The target is a DinB-like domain-containing protein from Armatimonas, possibly a single domain of it. Its site centers on a largely hydrophobic helix and the adjoining loops, with arginines along the edge. The binder is a 94-residue helical miniprotein.

Target sequence: MTRQQRHWQAIEQQKTEVLRRLEALTPTQAQQGDWSAAQVAYHLMRAEELLPAPPDGSSTRRKPVFYVGCALLRAAVSIPSKAREEPRGDLPLSELKARWAASRETLQATLATAAPGERVAQHPVFGALDAESYLRMLEAHLTYHLKRWPA

Starting binder: MVKKFLKAVKKVVKKNPKNVKKQIEAFIEELEDDIEEEEDEKRIKYFKVTIKILRKLQKMDDKKLVEVFIELLDILFPPDEDVEGLEELEKKID

In silico complex, binder last:
Amino acid sequence: MTRQQRHWQAIEQQKTEVLRRLEALTPTQAQQGDWSAAQVAYHLMRAEELLPAPPDGSSTRRKPVFYVGCALLRAAVSIPSKAREEPRGDLPLSELKARWAASRETLQATLATAAPGERVAQHPVFGALDAESYLRMLEAHLTYHLKRWPA
Amino acid sequence: MVKKFLKAVKKVVKKNPKNVKKQIEAFIEELEDDIEEEEDEKRIKYFKVTIKILRKLQKMDDKKLVEVFIELLDILFPPDEDVEGLEELEKKID
């Protein structure tokens, strides 16, 4: 199994676990706190909607900031920062699931055709990311929020 | 965005060096994962010297760790892969 396939399997399992945790809560419980469980799930889904970028012919190379960021995320180290978009706790669960599934279907199609080193995502800190780097970053990001899950 | 992130990381290092020390192994693991499949010899050396410095940081007292880790970050974040700068830092710390 390739490293890319390993990361894909991990983020599929992590998405399932996020949704399982959220589904175990009443709507009131899911919206409690700041950041609430609903806000965290929205934030994770929304990152997957916003970060993909169409190929532009550029090649990608991992920068040192990528390794530092992924290490800190995987270790659940809190770094003060603003989310790129304000998290929402009021999105209906069915809409969250549908949008996250659609985003993952689009990503899967992109992975099937992406050339080695081809940009598939643009991160405001990490820059242009190829398929393996993007999946690795998504796994680190999901790990961070699963380890720091509300309540 | 990169400069803002770097400032935030430095702030975390200064505030809680014991927690940072615990996280150094995760940083090493990220770099080691890439070395096994990397073909560019200069890039491999860049990762290996970085790992050497990180392993020395694991053995330092908190005050020294903060000083050296901030210096390491300043070498790493420019995109120029400064192997010579890393080698100079590694050589001067023991």

Every structure and binding effect described here is a computational prediction, not a measurement.

At the start, binder F5, V9 and F27 cover a nonpolar patch formed by target V65, Y67, V68 and L72. Binder E30, D34 and E37 pair with arginines among target R3, R62, R74 and R136. All replacements are in the binder, and each step is made from, and compared with, the best design so far.

Step 1 is Q23F+D34E. Here the pair raises predicted binding. In the binder's second helix, Q23 lies against target A75 and V77, whereas F23 reaches target V68, A71 and L72, a nonpolar surface suited to an aromatic ring. The longer E34 keeps the salt bridges to target R62 and R136 and the hydrogen bond to target Y67, but lets go of target R3. Added hydrophobic burial is a plausible cause, though neither replacement is tested alone. Both are carried forward.

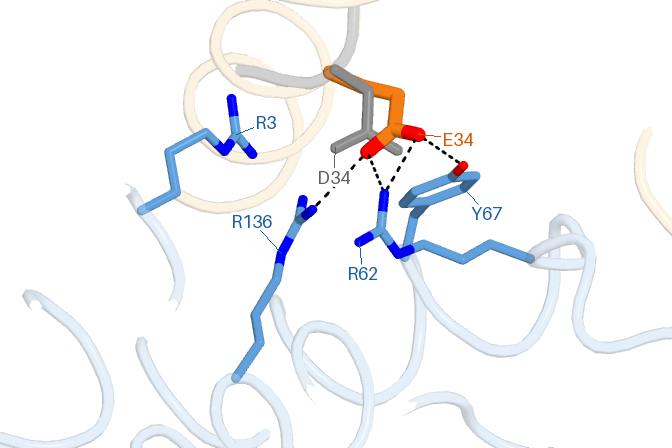
D34E, with the old side chain in gray, the new one in orange, and target R3, R62, Y67 and R136 in blue. The close-ups each come from a single predicted structure, whose polar contacts are dashed; the text counts only contacts that most of the models share.

Step 2 is A26S+L76Q+E81Q. In this variant, the modelled association is about as strong as in the best design so far. S26 stays against target A71 and adds a hydrogen bond to its backbone. Binder position 76 only grazes the target either way, and Q81 gives up the loop's salt bridge to target R61. These changes may be minor or may cancel. None is kept.

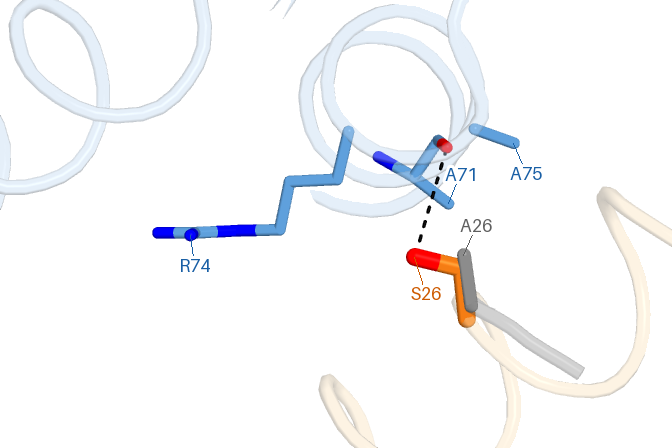
A26S beside target A71, R74 and A75.

Step 3 is E30M+Y46R, which is expected to leave the complex about as stable as before. M30 trades the salt bridges with target R74 and R136 for nonpolar contact along target Y67, C70, A71 and R74. In the binder's third helix, R46 loses the tyrosine's contact with target P64. The flexible methionine may recover through packing what it loses in charge pairing. The design stays as it was.

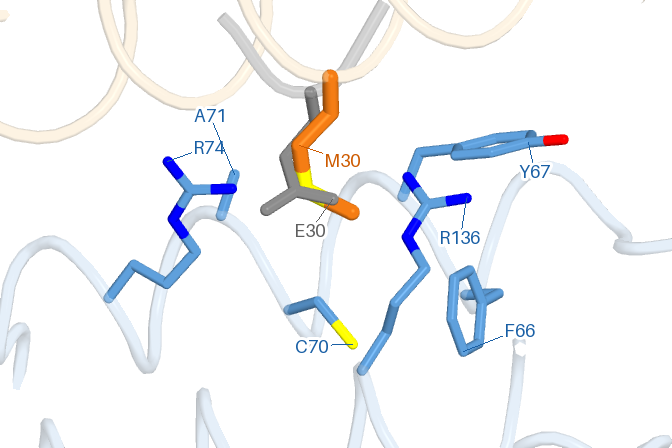
E30M among target F66, Y67, C70, A71, R74 and R136.

Step 4 is K11E+N19D+E37V. Our model estimates that this set boosts binding. Binder position 11 has no lasting contact before or after, and D19 touches target V77 more lightly than N19 does. V37 still rests against target R3, giving up a salt bridge there but also removing a negative charge close to target E132. Relief of that repulsion could explain the gain, although the step does not isolate it. All three are carried forward.

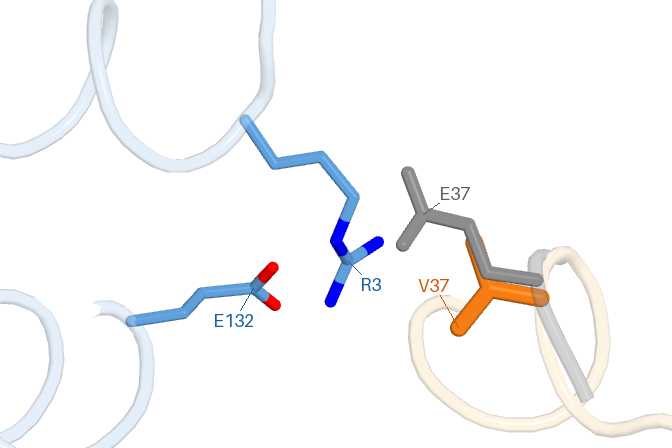
E37V near target R3 and E132.

Step 5 is E30F+V37A+R43N. In terms of predicted binding, this is a large step backward. F30 spreads over the target helix but cannot form salt bridges to target R74 and R136, while A37 still touches target R3. Binder R43, despite the like charge, lies along target R61 and hydrogen-bonds to target Y67 and the backbone of target R62. The shorter N43 holds none of this. Losing polar anchors at both 30 and 43 probably outweighs the ring's packing, and the set is dropped.

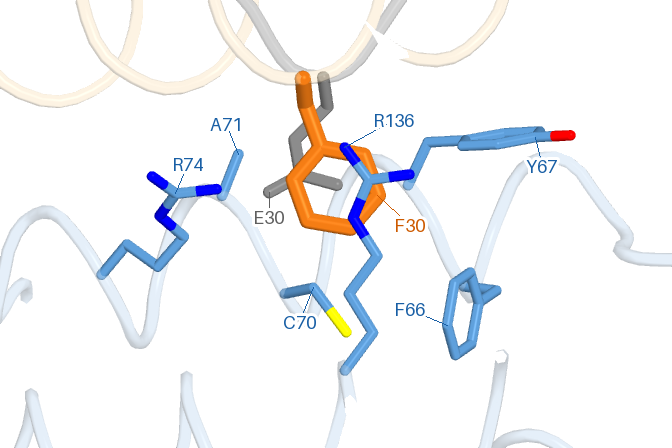
E30F with target F66, Y67, C70, A71, R74 and R136.

Step 6 is F23R+R43K. Here predicted binding falls sharply. The variant cannot be placed on the target with confidence, so its contacts are unknown. On chemical grounds, R23 would bring a charge to the nonpolar surface of target V68, A71 and L72, and K43 lacks arginine's branched hydrogen-bonding head. Either could be responsible, and neither is kept.

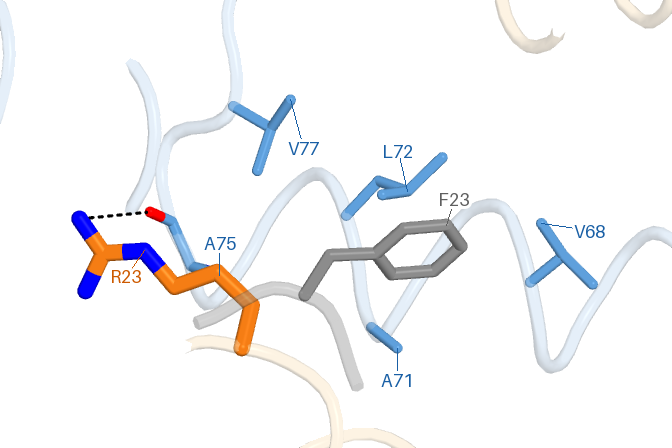
F23R with target V68, A71, L72, A75 and V77.

Step 7 is A26N+E34Q+E81A. This variant is predicted to hold the target about as firmly as the best design so far. N26 hydrogen-bonds to the backbone of target A71, and A81 loses the link to target R61. Q34 gives up its salt bridges but hydrogen-bonds to target R62 and Y67, while binder D33 and E36 pair with target R136 and R3. A neutral polar group may therefore suffice at 34 when nearby acids compensate. Nothing is carried forward.

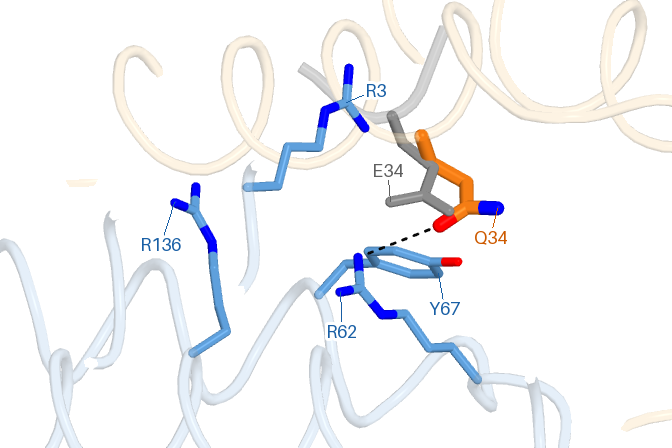
E34Q beside target R3, R62, Y67 and R136.

Step 8 is D19M+L31F+R43L, which is expected to weaken the complex. M19 makes fuller contact with target V77, and F31 lies against target Y67 just as L31 does. L43 cannot hydrogen-bond to target R62 or Y67 and disengages from the target. As in step 5, the loss of the arginine's network is a likely contributor. The set is discarded.

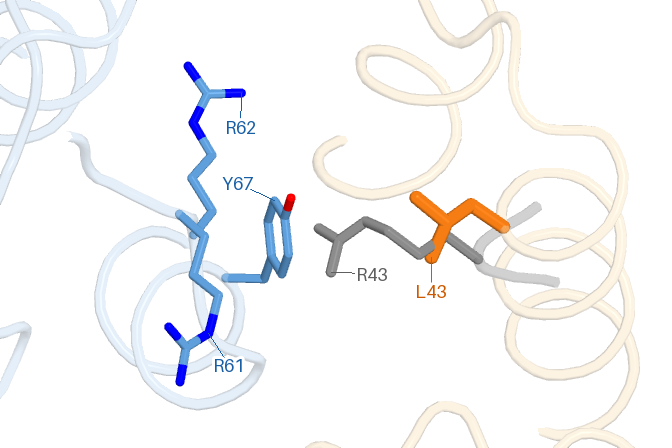
R43L with target R61, R62 and Y67.

Step 9 is F5V+F77Y. The model estimates that the pair diminishes binding. In the binder's first helix, F5 spans target V65, V68, G69, L72 and V125, while the small V5 reaches only V125. In a binder loop, Y77 keeps the old ring's contact with target V65 but loses target V68. Both changes reduce coverage of the hydrophobic patch, which likely explains the decline. The phenylalanines stay.

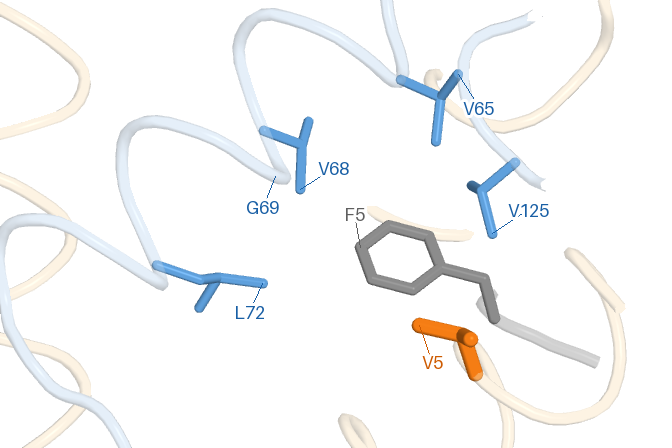
F5V with target V65, V68, G69, L72 and V125.

Step 10 is V9M+Y46L+L76V. For computed binding, this is a major setback. M9 meets target V68 and L72, as V9 does, and binder position 76 remains marginal. L46 loses target P64, and binder F5 slips off target G69. The contacts do not explain so large a drop, especially since position 46 also loses P64 in step 3 with no net cost. The set is not kept.

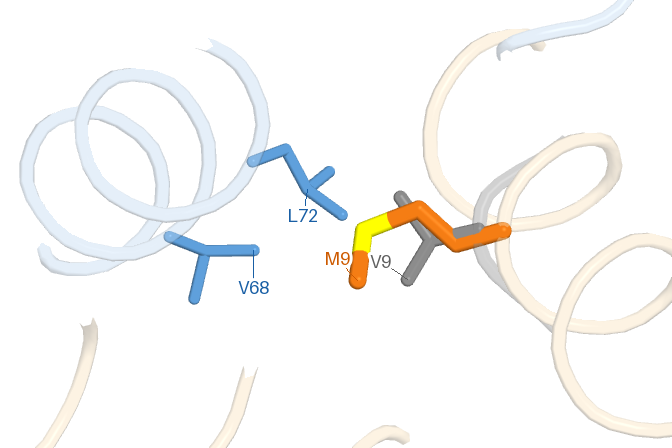
V9M beside target V68 and L72.

Step 11 is E30P+L31I. Here the pair lowers predicted binding steeply. P30 touches only target Y67, with no link left to target R74 or R136, and I31 retains the leucine's contact with Y67. Proline lacks a backbone NH and isoleucine favors helices less than leucine, so the binder's second helix may also distort. Consistent with a shift, binder V9 and F23 both leave target V68. The pair is dropped.

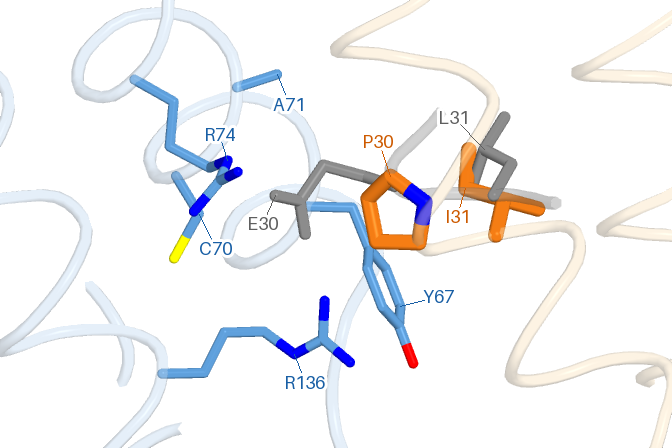
E30P+L31I with target Y67, C70, A71, R74 and R136.

Step 12 is E34M+L76K+F77L. In this variant, the modelled complex is far weaker than with the best design so far. M34 still lies against target R62 and Y67, but without salt bridges or a hydrogen bond. K76 makes no stable contact, and L77 moves from target V65 and V68 to P64. Comparison with Q34 in step 7 suggests that hydrogen bonding matters at 34, though the lost ring at 77 may share the blame. None is kept.

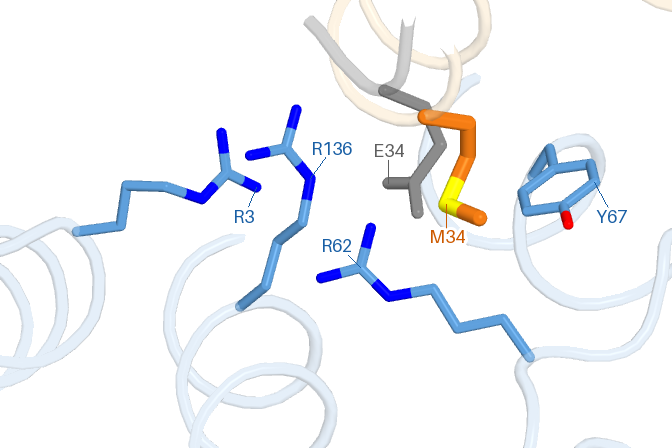
E34M among target R3, R62, Y67 and R136.

Step 13 is F5I+E30Y, which is expected to weaken the complex greatly. I5, like V5 earlier, reaches only target V125. Y30 rests against target C70, R74 and R136 without salt bridges, and binder E34 loses its hydrogen bond to target Y67. A rigid ring may fit position 30 less well than flexible glutamate or methionine, but each aromatic tried there comes with another suspect replacement. The design is unchanged.

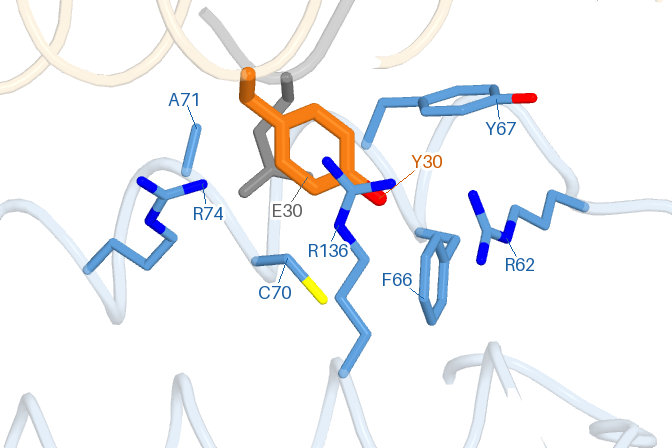
E30Y with target R62, F66, Y67, C70, A71, R74 and R136.

Step 14 is V12I+F27L. The model estimates that the pair strengthens binding. Binder V12 only brushes the target loop from V77 to P80, whereas the slightly larger I12 settles against target L72, V77, I79 and P80. L27 keeps the phenylalanine's contacts with target Y67, V68 and A71. Better filling beside the loop is the likelier cause, even though binder F5 and V9 lose touch with target L72. Both replacements are carried forward.

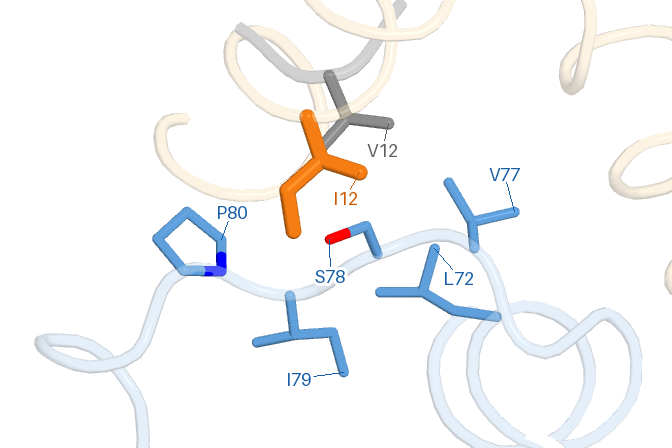
V12I beside target L72, V77, S78, I79 and P80.

Step 15 is F23Y+F47W. In terms of predicted binding, this is a large loss. Y23 keeps target A71 and L72 and adds a hydrogen bond to the backbone of target V68. W47 keeps target Y67 and adds P64. However, binder E34 loses its salt bridge to target R136, and binder R43 its hydrogen bond to target Y67. The bulkier side chains may push this polar network out of register. Neither is kept.

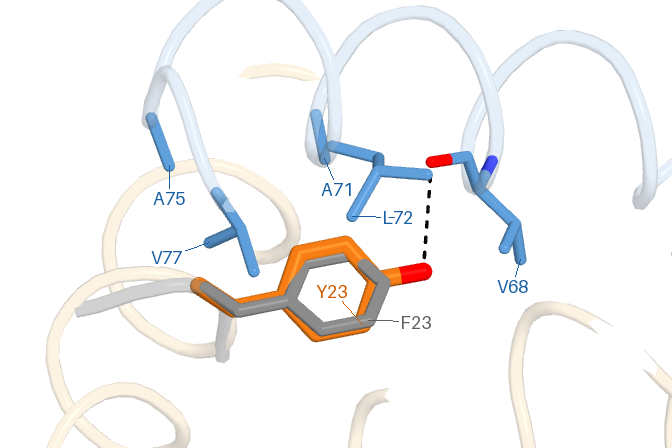
F23Y with target V68, A71, L72, A75 and V77.

The best design overall comes from step 14 and carries K11E+V12I+N19D+Q23F+F27L+D34E+E37V. Its interface is modelled with confidence, and it is predicted to bind far better than the start.

Final binder: MVKKFLKAVKEIVKKNPKDVKKFIEALIEELEDEIEVEEDEKRIKYFKVTIKILRKLQKMDDKKLVEVFIELLDILFPPDEDVEGLEELEKKID

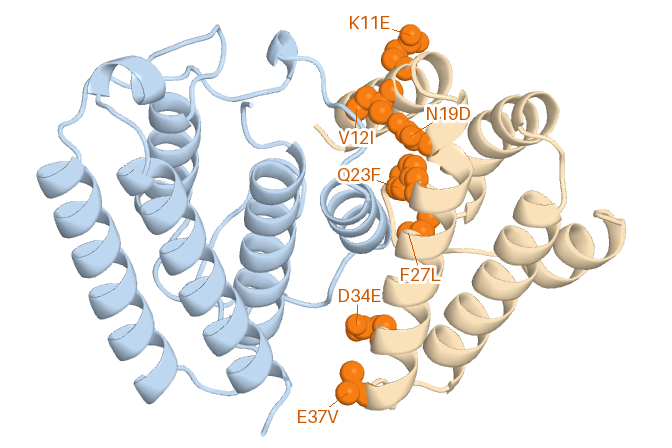
The final complex, with the target in pale blue, the binder in pale orange, and side chains that differ from the start as orange spheres.

Because replacements always come in groups, preferences at single positions are inferences. The predictions favor close hydrophobic coverage of the target helix and the loop after it: phenylalanine at binder 5, 23 and 77, isoleucine at 12, and leucine at 27, with V9, L31 and F47 retained.

Around target Y67 and the arginines, they favor arginine at binder 43 and glutamate at 30 and 34, although methionine at 30 and glutamine at 34 appear tolerable. Valine looks suitable at binder 37, near target E132, while binder 26 and 81 seem permissive.

The predictions argue against smaller side chains at binder 5, charged or hydroxyl-bearing ones at 23, aromatics or proline at 30, a nonpolar residue at 34, and replacing R43 or F77. Added contacts appear to be of little use when the polar network around target Y67 suffers.